Mutating a minibinder against a DUF4367 domain-containing protein

The target, a DUF4367 domain-containing protein from Paenibacillaceae (possibly a single domain of it): MDRPDYDKETPSTAQEPPVNVEESPTKADESLATQPPFVVPEGYQMVEANAFTVAVPVDWRIEKGYFQDFFYFLLNDKKIGETEILGWFDAETWKDFKPNHSEQTDFRQRDDLLAIQNGEVHLYSIRLIHTKPAAELDPDWRYDETRWYVTVKESGLSYGFLFSSEDVAESVMETILSSFRLNGAINGF

The starting binder, 66 residues long: MSLEELAFIYRLILSALVELIEEMKKSPEVSEEEIKRMKDIYYEVWEIYQNIKYDELPEIKREELQ

Predicted structure:
């Protein structure tokens, strides 16, 4: 039998999803065809950037920065988060990331949250504690931050979501990152 | 100039470098070596930005005592 159609031999189970929905994928669209549609959770609002779309809580004010994909998030006029577009880093960079006067207290790969499950997109969470430099005479200060980096494997591009750990509950961060969708091809640069 | 203003300027530079490199990738006349060199520049600027973002300018001598 030269060309068996046994891919049709999983009849009722395999045919319940509309398999031919992606019948004509363009080379730029095949990564988009593998991600679920964007859905705004209740109590959330859409943030449509150039490269991605996410949902954030409705009571957050969203301010655009100077360039596309730079956003600041405010709650009650306090900056509680922002986005960051990073260039071509590999995943090993996040494991050892430690800015000056900072301590990395947690590092996890959180691909379990991603709607995109094609092996090309990875999610990392990084907890940092920033403290006043010891040599400065200013009063002590501390800033606890959770960073999330969505890294696209082929291009190495990363999209960062940075939050105040004191002002944003982790469950809210997880909901935001679970909503993440790419607007272009994953192979886009 | 404040650290916030300086960090903002570096963020603008980083954004411009991303746009530049993405345009270079579209040109068949640009070699992989040229793209890698620009990426190396991006990584150097990025490291400076991260150290400015939460701290005053790096004060290696002030912080690190032997």
């Amino acid at each position: 039998m030269d060309r068996p159609d046994y891919d049709k031999e999983t009849p009722s189970t395999a045919q319940e999803p509309p398999v031919n929905v992606e019948e004509s994928p363009t080379k730029a669209d095949e990564s988009l065809a593998t991600q679920p549609p964007f859905v705004v959770p209740e109590g959330y609002q859409m943030v449509e950037a150039n490269a991605f779309t996410v949902a954030v809580p409705v009571d957050w004010r969203i301010e655009k920065g100077y360039f596309q994909d730079f956003f600041y998030f405010l709650l009650n006029d306090k900056k509680i988060g922002e986005t960051e577009i990073l260039g071509w880093f590999d995943a090993e960079t996040w494991k050892d990331f430690k800015p000056n006067h900072s301590e990395q207290t947690d590092f996890r790969q959180r691909d379990d949250l991603l709607a995109i499950q094609n092996g090309e997109v990875h999610l990392y969470s990084i907890r940092l504690i920033h403290t006043k430099p010891a040599a400065e005479l200013d009063p002590d200060w501390r800033y606890d931050e959770t960073r999330w980096y969505v890294t696209v494997k082929e291009s190495g591009l990363s999209y960062g979501f940075l939050f105040s750990s004191e002002d944003v509950a982790e469950s809210v961060m997880e909901t935001i990152l679970s909503s993440f969708r790419l607007n272009g091809a994953i192979n886009g640069f | 100039m404040s650290l916030e203003e300086l960090a903002f300027i570096y963020r603008l530079i980083l954004s411009a470098l991303v746009e530049l490199i993405e345009e270079m990738k579209k040109s068949p006349e640009v070699s992989e070596e040229e793209i890698k060199r620009m990426k190396d520049i991006y990584y150097e600027v990025w490291e400076i930005y991260q150290n400015i973002k939460y701290d005053e300018l790096p004060e290696i001598k002030r912080e690190e005592l032997q």

The site spans strands, loops and a helical segment of the target. It mixes aromatic side chains, such as Phe67, Trp88, Phe97 and Trp141, with charged ones, such as Lys79, Glu84 and Arg147. Residues cited with numbers up to 65 are the binder's, and the rest are the target's. All structures and outcomes here come from computed predictions, not from measurements. Each step mutates the working design, the best binder so far, and is judged against it.

1. Y49T, N51L and E63I alter helix 2 of the starting binder, which cannot be placed reliably on the target, so the old contacts are unknown. Is this variant predicted to be worse at binding than the working design? Result: Yes, it is worse. Its placement is also uncertain, leaving no contacts to explain why.

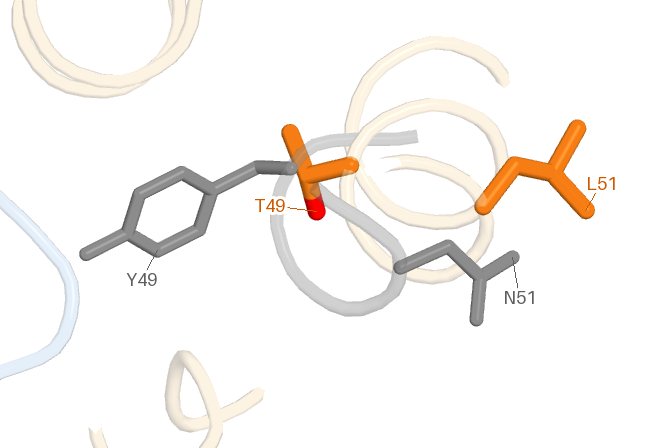
N51L and Y49T, with the old binder laid onto the new pose, old side chains gray and new ones orange; target residues, blue in close-ups, are too distant to draw here. Dashes in these pictures mark polar contacts in a single prediction; the discussion ignores those that don't recur across predictions.

2. Y49K, E59S and E63V exchange an aromatic ring for a positive charge and remove two acids from helix 2, all without known partners. Is predicted binding lost? Result: Yes, it declines. Making the helix more positive in this way yields no dependable binding mode.

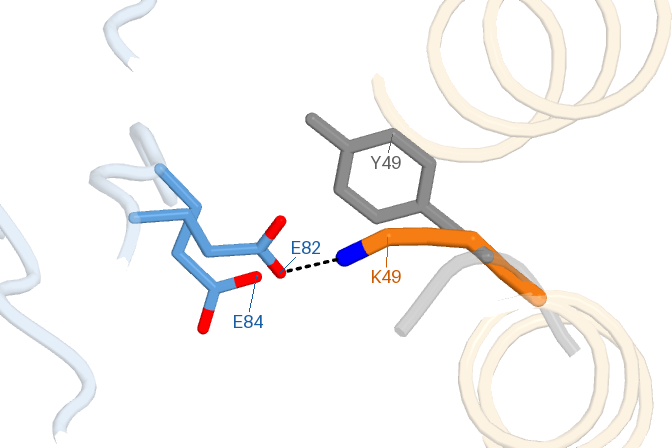
Y49K near target Glu82 and Glu84, with the old binder laid onto the new pose.

3. V18L enlarges a side chain in helix 1, while K39Y and Y49R alter helix 2. The old contacts are again unknown. Would you keep this variant or drop it? Result: Drop it; predicted binding suffers. The pose stays unresolved. Every variant so far replaces Tyr49, hinting that its ring is useful, though none changes it alone.

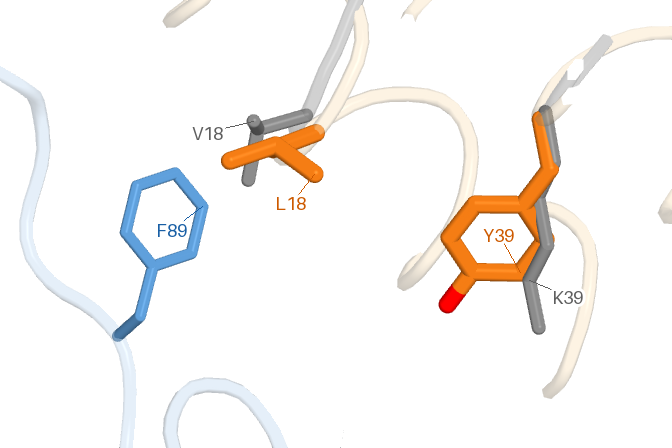
V18L and K39Y with target Phe89, the old binder laid onto the new pose.

4. Y43L, Q50H and K53P replace helix 2 residues whose partners cannot be assigned. Is predicted binding preserved? Result: No, it is reduced. There is no trustworthy pose to interpret, although proline lacks a backbone amide hydrogen and may disturb the helix.

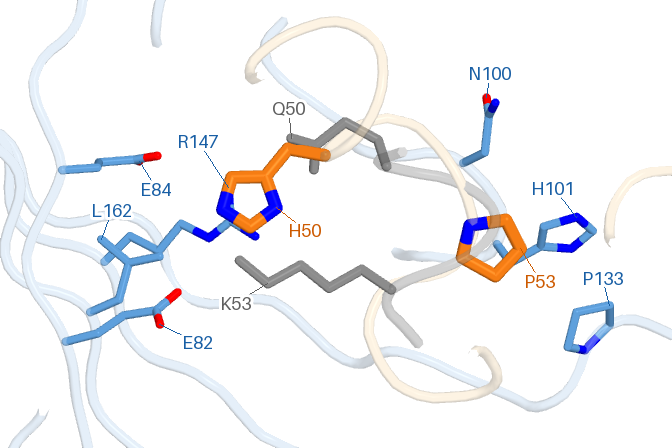
Q50H and K53P with target residues including Glu82, Glu84, His101 and Arg147.

5. D55Q and L57Q put glutamine in place of an acid and a hydrophobic residue in helix 2, neither with known contacts. Is predicted binding lower or higher? Result: Higher, and both mutations enter the working design. The binder now has a defined pose, in which Gln55 grazes target Pro133, Glu136 and Trp141, while Gln57 has no lasting partner. Removing a negative charge near Glu136 may ease repulsion, but the two mutations are not tested apart.

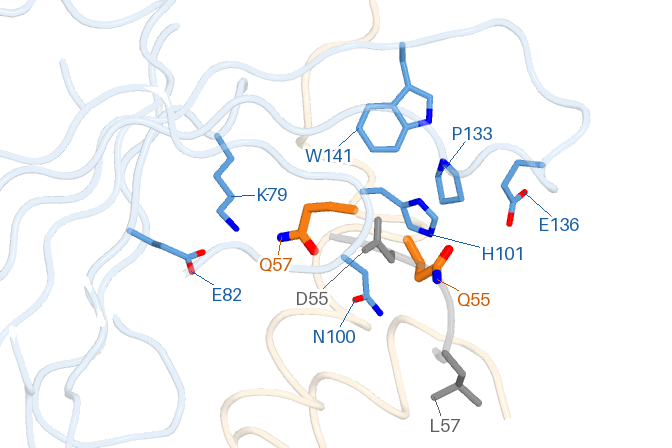
D55Q and L57Q with target residues including Lys79, Pro133, Glu136 and Trp141.

6. Consider R11E, Y42F and Y54Q. In helix 1, Arg11 rests on target Phe67 and Phe70 and hydrogen-bonds to the Thr83 backbone. In helix 2, Tyr42 lies along Leu86, Gly87 and Trp88, bonding to the Gly87 backbone. Tyr54 meets Pro99, His130 and Tyr143 and hydrogen-bonds to Glu145 and Arg147. Is the variant predicted to bind worse than the working design? Result: Yes, it is worse. The pose becomes uncertain. Losing the well-connected Tyr54 ring is a plausible cause, though not an isolated one.

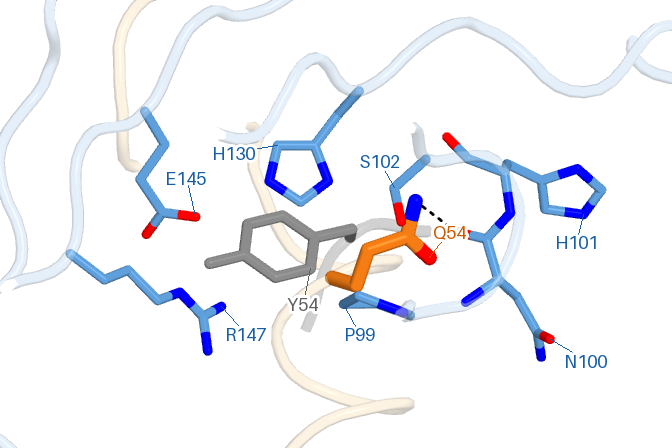
Y54Q with target residues including Pro99, His130, Glu145 and Arg147.

7. Y42F, Q50T and Y54G change the same two tyrosines, along with Gln50, which hydrogen-bonds to target Glu84 and Arg147. Is predicted binding lost? Result: Yes, it declines. The binder no longer settles reliably. Glycine supplies no ring and tends to weaken helices, and threonine may be too short to reach the partners of Gln50.

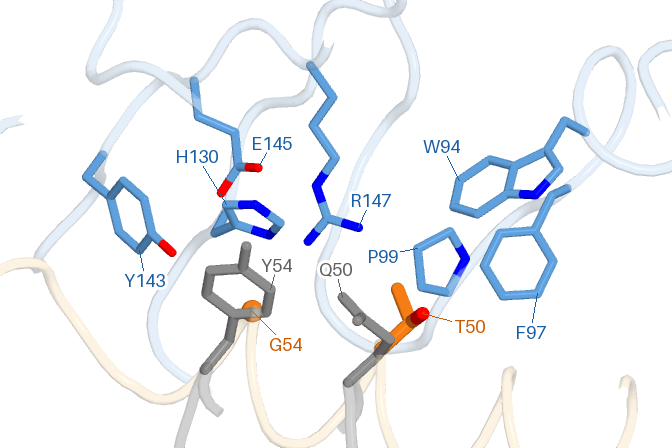
Y54G and Q50T with target residues including Phe97, His130, Tyr143 and Arg147.

8. I21M, Y42V and W46Y reshape a hydrophobic patch. Ile21 in helix 1 and Tyr42 both touch target Trp88, while Trp46 in helix 2 contacts Leu86, Trp94 and Phe97 and hydrogen-bonds to Glu84. Would you keep the variant or drop it? Result: Drop it; predicted binding suffers badly. No reliable pose remains. Shrinking two aromatic residues together probably leaves this nonpolar surface poorly covered.

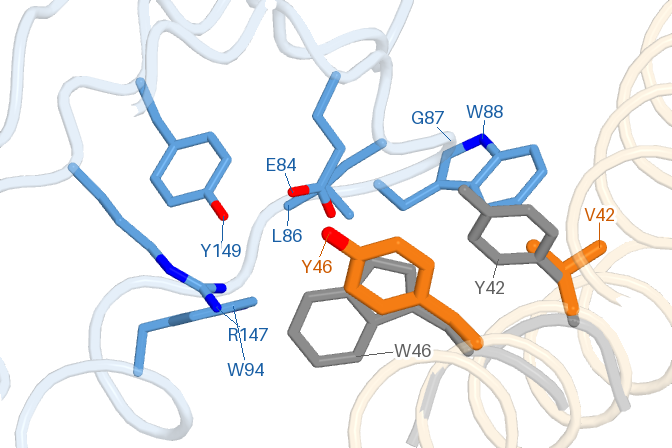
W46Y and Y42V near target Glu84, Leu86, Trp88 and Trp94, with the variant laid onto the earlier design's pose.

9. E59W and L65F add rings toward the end of helix 2, where Glu59 leans on target Lys79 and Leu65 has no regular partner. Is predicted binding preserved? Result: No, it is reduced. Trp59 spreads over Lys79, Ile80, Gly81, Tyr143, Glu145, Phe163 and Ser164, while Phe65 stays unengaged. The pose shifts, so accommodating the tryptophan may cost fit elsewhere, but the new contacts alone do not explain the decline.

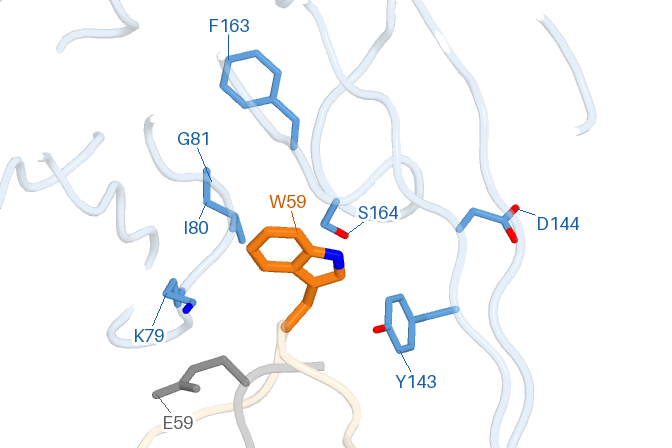
E59W with target residues including Lys79, Ile80, Tyr143 and Phe163.

10. Y42V and Y54Q remove the rings lying against target Trp88 and His130, respectively, and K61Y replaces a helix 2 lysine that only brushes Arg142 and Tyr143. Is predicted binding lower or higher? Result: Much lower. The binder's placement becomes doubtful. Both variants carrying Val42 fare very poorly, suggesting that a short, branched side chain cannot stand in for that ring.

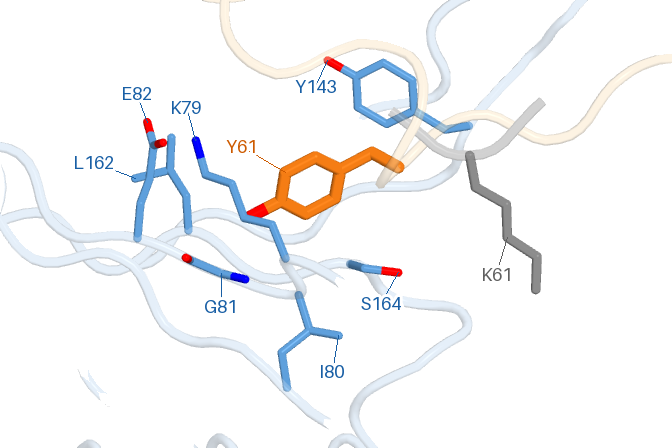
K61Y with target residues including Lys79, Glu82, Tyr143 and Leu162.

11. S15M, K39S and Q57N affect both helices. Ser15 in helix 1 touches target Phe67, Lys39 in helix 2 lies against Trp88, and Gln57 is unengaged. Is this variant expected to bind worse? Result: Yes, far worse. Without a dependable pose the cause is unclear. Methionine may crowd the interface, or serine may lack the reach that lets lysine cover Trp88.

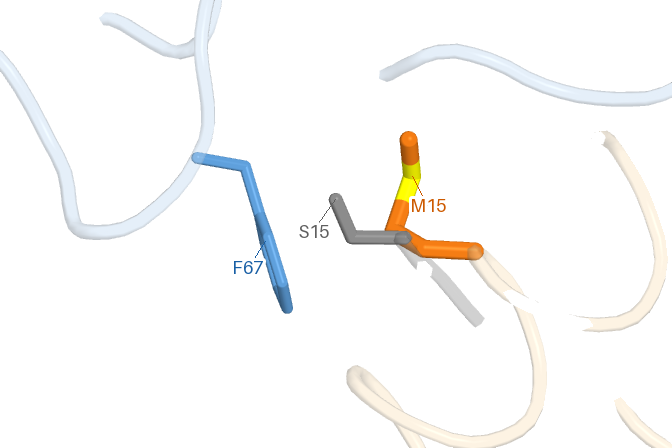
S15M beside target Phe67.

12. K39M, Q55W and E64T all lie in helix 2. Lys39 touches target Trp88, Gln55 skims Pro133, Glu136 and Trp141, and Glu64 has no stable contact. Is predicted binding lost? Result: No, it is about the same, and the working design stands. Met39 still covers Trp88, suggesting that length matters more than charge there. Trp55 sits against His101, Pro133 and Glu136, Thr64 brushes Glu166, and Gln50 meets Phe97. These gains may be offset by lost hydrogen bonds from Tyr42 to Gly87 and from Trp46 to Glu84.

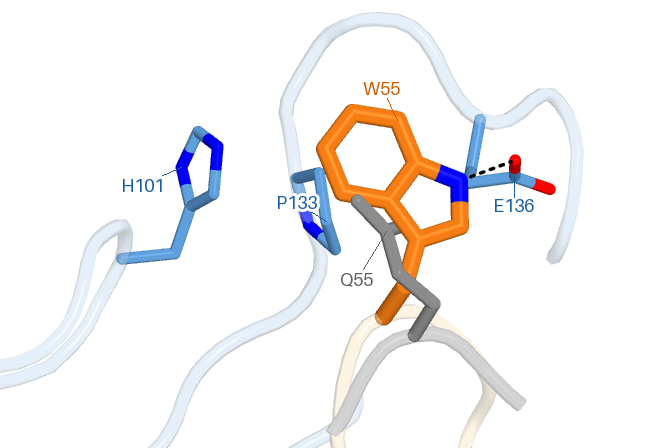
Q55W with target His101, Pro133 and Glu136.

13. Consider R11Q, E47F and P58A. Arg11 contacts target Phe67, Phe70 and the Thr83 backbone; in helix 2, Glu47 touches Phe97 and Pro58 has no consistent partner. Would you keep the variant or drop it? Result: Keep it; predicted binding improves, and all three mutations carry forward. In a shifted pose, Gln11 lies against Glu84 and Ile85 and hydrogen-bonds to the Ile85 backbone. Ala58 meets Trp141, while Phe47 makes no lasting contact. Glu4 now bonds to Tyr72, Val18 reaches Gly87, and Tyr49 takes over hydrogen bonding to Glu84 from Trp46 and Gln50. Removing proline may regularize the helix, but credit cannot be assigned to one mutation.

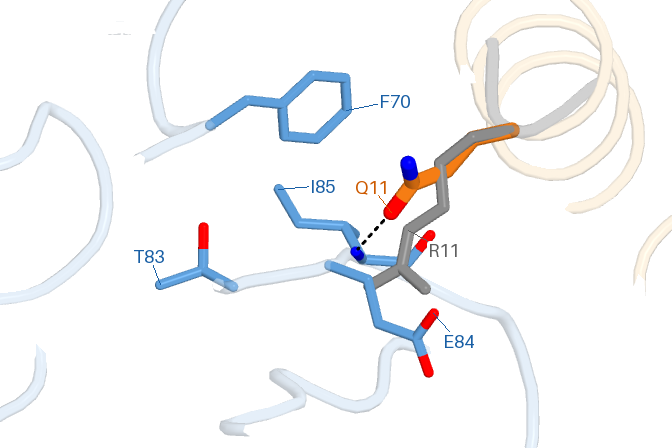
R11Q with target Phe70, Thr83, Glu84 and Ile85, the old binder laid onto the new pose.

14. Q11E, Y42F and Q57L alter the glutamine bonded to target Ile85, the tyrosine against Trp88 and a glutamine now touching Tyr143. Is predicted binding preserved? Result: Yes, essentially, and the working design is unchanged. The pose moves again. Glu11 meets Phe67 and Phe70 and hydrogen-bonds to Tyr72, Phe42 covers Leu86 through Trp88, and Leu57 reaches His130, Trp141 and Tyr143. Lys25, Tyr43 and Trp46 gain hydrogen bonds as Glu4 and Tyr49 lose theirs, apparently an even trade. In this setting, position 42 manages without its hydroxyl.

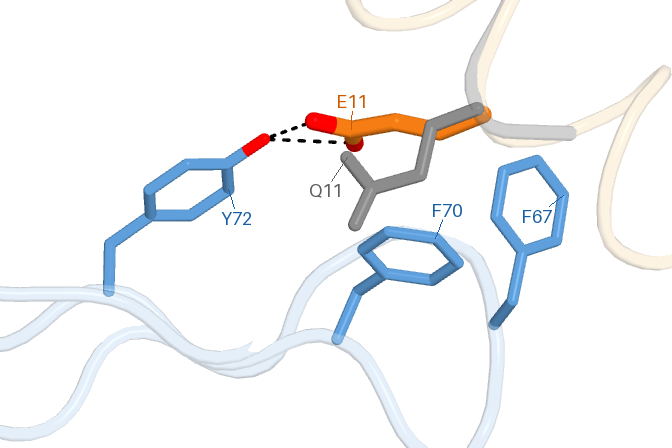
Q11E with target Phe67, Phe70 and Tyr72, the old binder laid onto the new pose.

15. Take F8N, Y54T and K61R. Phe8 in helix 1 touches target Tyr66 and Phe70. Tyr54 nestles among His101, His130, Pro133 and Trp141, hydrogen-bonding to the Thr131 backbone, and Lys61 lies on Trp141 and Tyr143. Is predicted binding lower or higher? Result: Lower. Asn8 retains only Tyr66, and Thr54 makes only glancing contacts. Arg61 keeps its aromatic neighbours and forms a salt bridge with Glu166, but approaches the like-charged Lys78. The loss of two rings probably outweighs that new bridge.

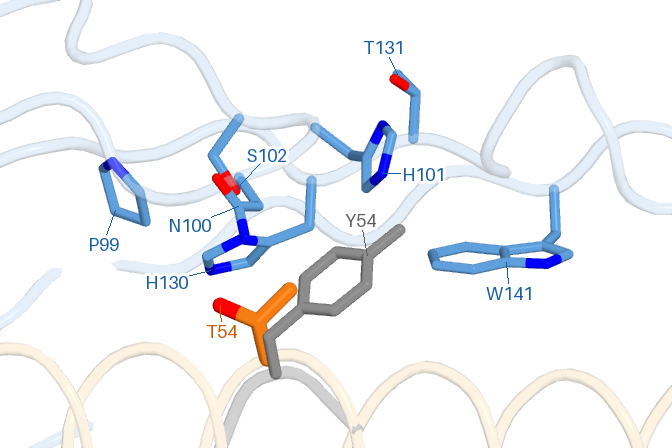
Y54T with target residues including His101, His130, Thr131 and Trp141.

16. V18A trims a side chain touching target Gly87 and Trp88, while I35V and N51D change helix 2 residues with no persistent target contact. Is this variant predicted to bind worse than the working design? Result: No, it is better, and all three mutations are adopted. Ala18 keeps the same partners, and Val35 and Asp51 remain unengaged. Gln11 and Leu14 gain contact with Leu86, whose backbone now hydrogen-bonds to Tyr42. Alanine may let the helices seat more closely, although the other mutations could act indirectly.

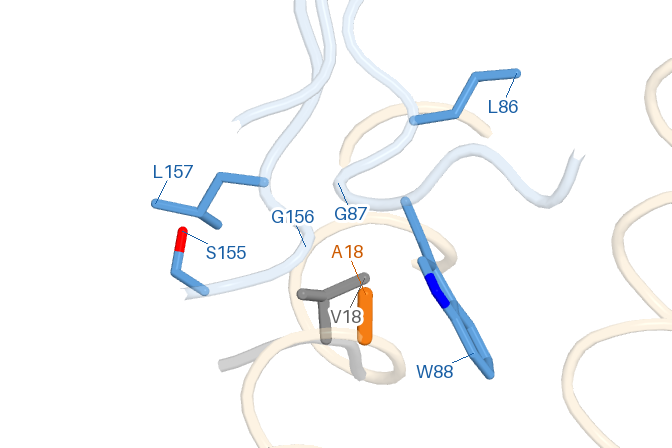
V18A with target residues including Leu86, Gly87 and Trp88.

17. L12M changes a helix 1 residue resting on target Phe67. Y49H replaces a tyrosine that lies against Glu84 and Leu86 and hydrogen-bonds to Glu84. Is predicted binding lost? Result: Yes, it declines sharply. Met12 still touches Phe67, but His49 has no steady partner. Trp46 picks up a bond to Glu84, while Glu4, Phe8 and Gln11 lose contacts. Histidine is the likelier cause, perhaps being too short to reproduce the tyrosine's packing and hydrogen bond.

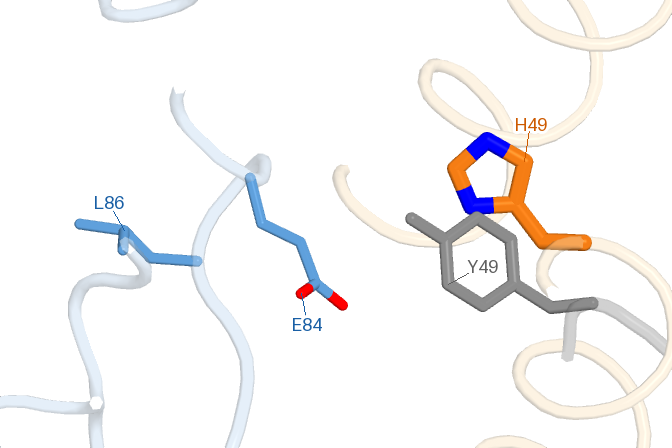
Y49H with target Glu84 and Leu86.

18. Consider S15L, Y42F and Y54G. Ser15 now skims target Ile85 through Gly87, Tyr42 touches Trp88 and bonds to the Leu86 backbone, and Tyr54 contacts His101, His130, Trp141 and the Thr131 backbone. Would you keep the variant or drop it? Result: Drop it; predicted binding suffers greatly. Leu15 presses on Ile85, Leu86 and Phe189, while Gln11 and Leu14 lose Leu86. Phe42 keeps Trp88 without the hydrogen bond, and Gly54 loses hold of the target. Removing the Tyr54 ring probably matters, possibly compounded by crowding at position 15.

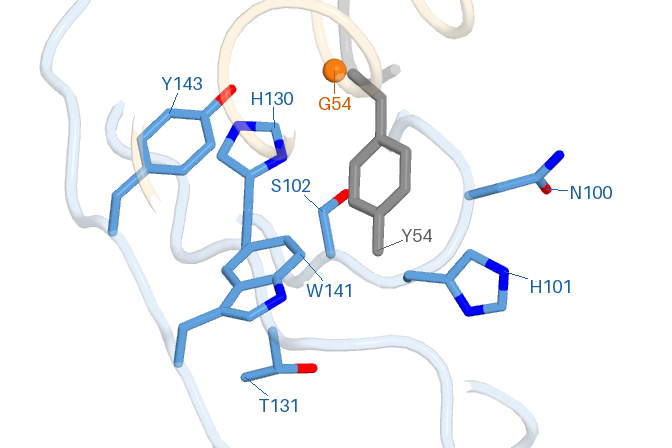
Y54G with target residues including His101, His130, Thr131 and Trp141.

The best design is the one from step 16, carrying R11Q, V18A, I35V, E47F, N51D, D55Q, L57Q and P58A. It has a confidently modelled interface and is predicted to bind far better than the starting binder.

Its sequence: MSLEELAFIYQLILSALAELIEEMKKSPEVSEEEVKRMKDIYYEVWFIYQDIKYQEQAEIKREELQ

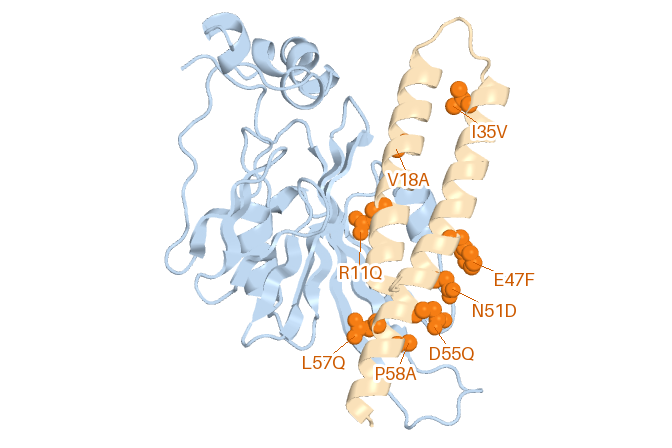
The whole final complex, with the target pale blue, the binder pale orange and side chains that differ from the start as orange spheres.

The predictions favor aromatic side chains spread along both helices. The best supported are Tyr49, against target Glu84 and Leu86, and Tyr54, among His101, His130 and Trp141; each combines packing with a hydrogen bond. They also favor a ring at position 42 against Trp88, Trp46 against Trp94 and Phe97, and Phe8 in the cluster of Tyr66, Phe67, Phe70 and Tyr72. Because mutations come in groups, these individual preferences are inferences.

Near target Ile85 through Trp88, the predictions favor small residues at binder positions 15 and 18, a hydrogen-bonding residue such as glutamine at 11, and a long side chain at 39. Alanine at 58 fits against Trp141. Complementary charges complete the modelled interface, pairing binder Lys53 with target Glu82, Glu56 with Lys79, and Arg62 with Glu136 and Asp138. The computed outcomes argue against shrinking the interface rings, adding bulk at position 15, placing proline in helix 2, and assuming that a large residue helps simply because it touches more of the target.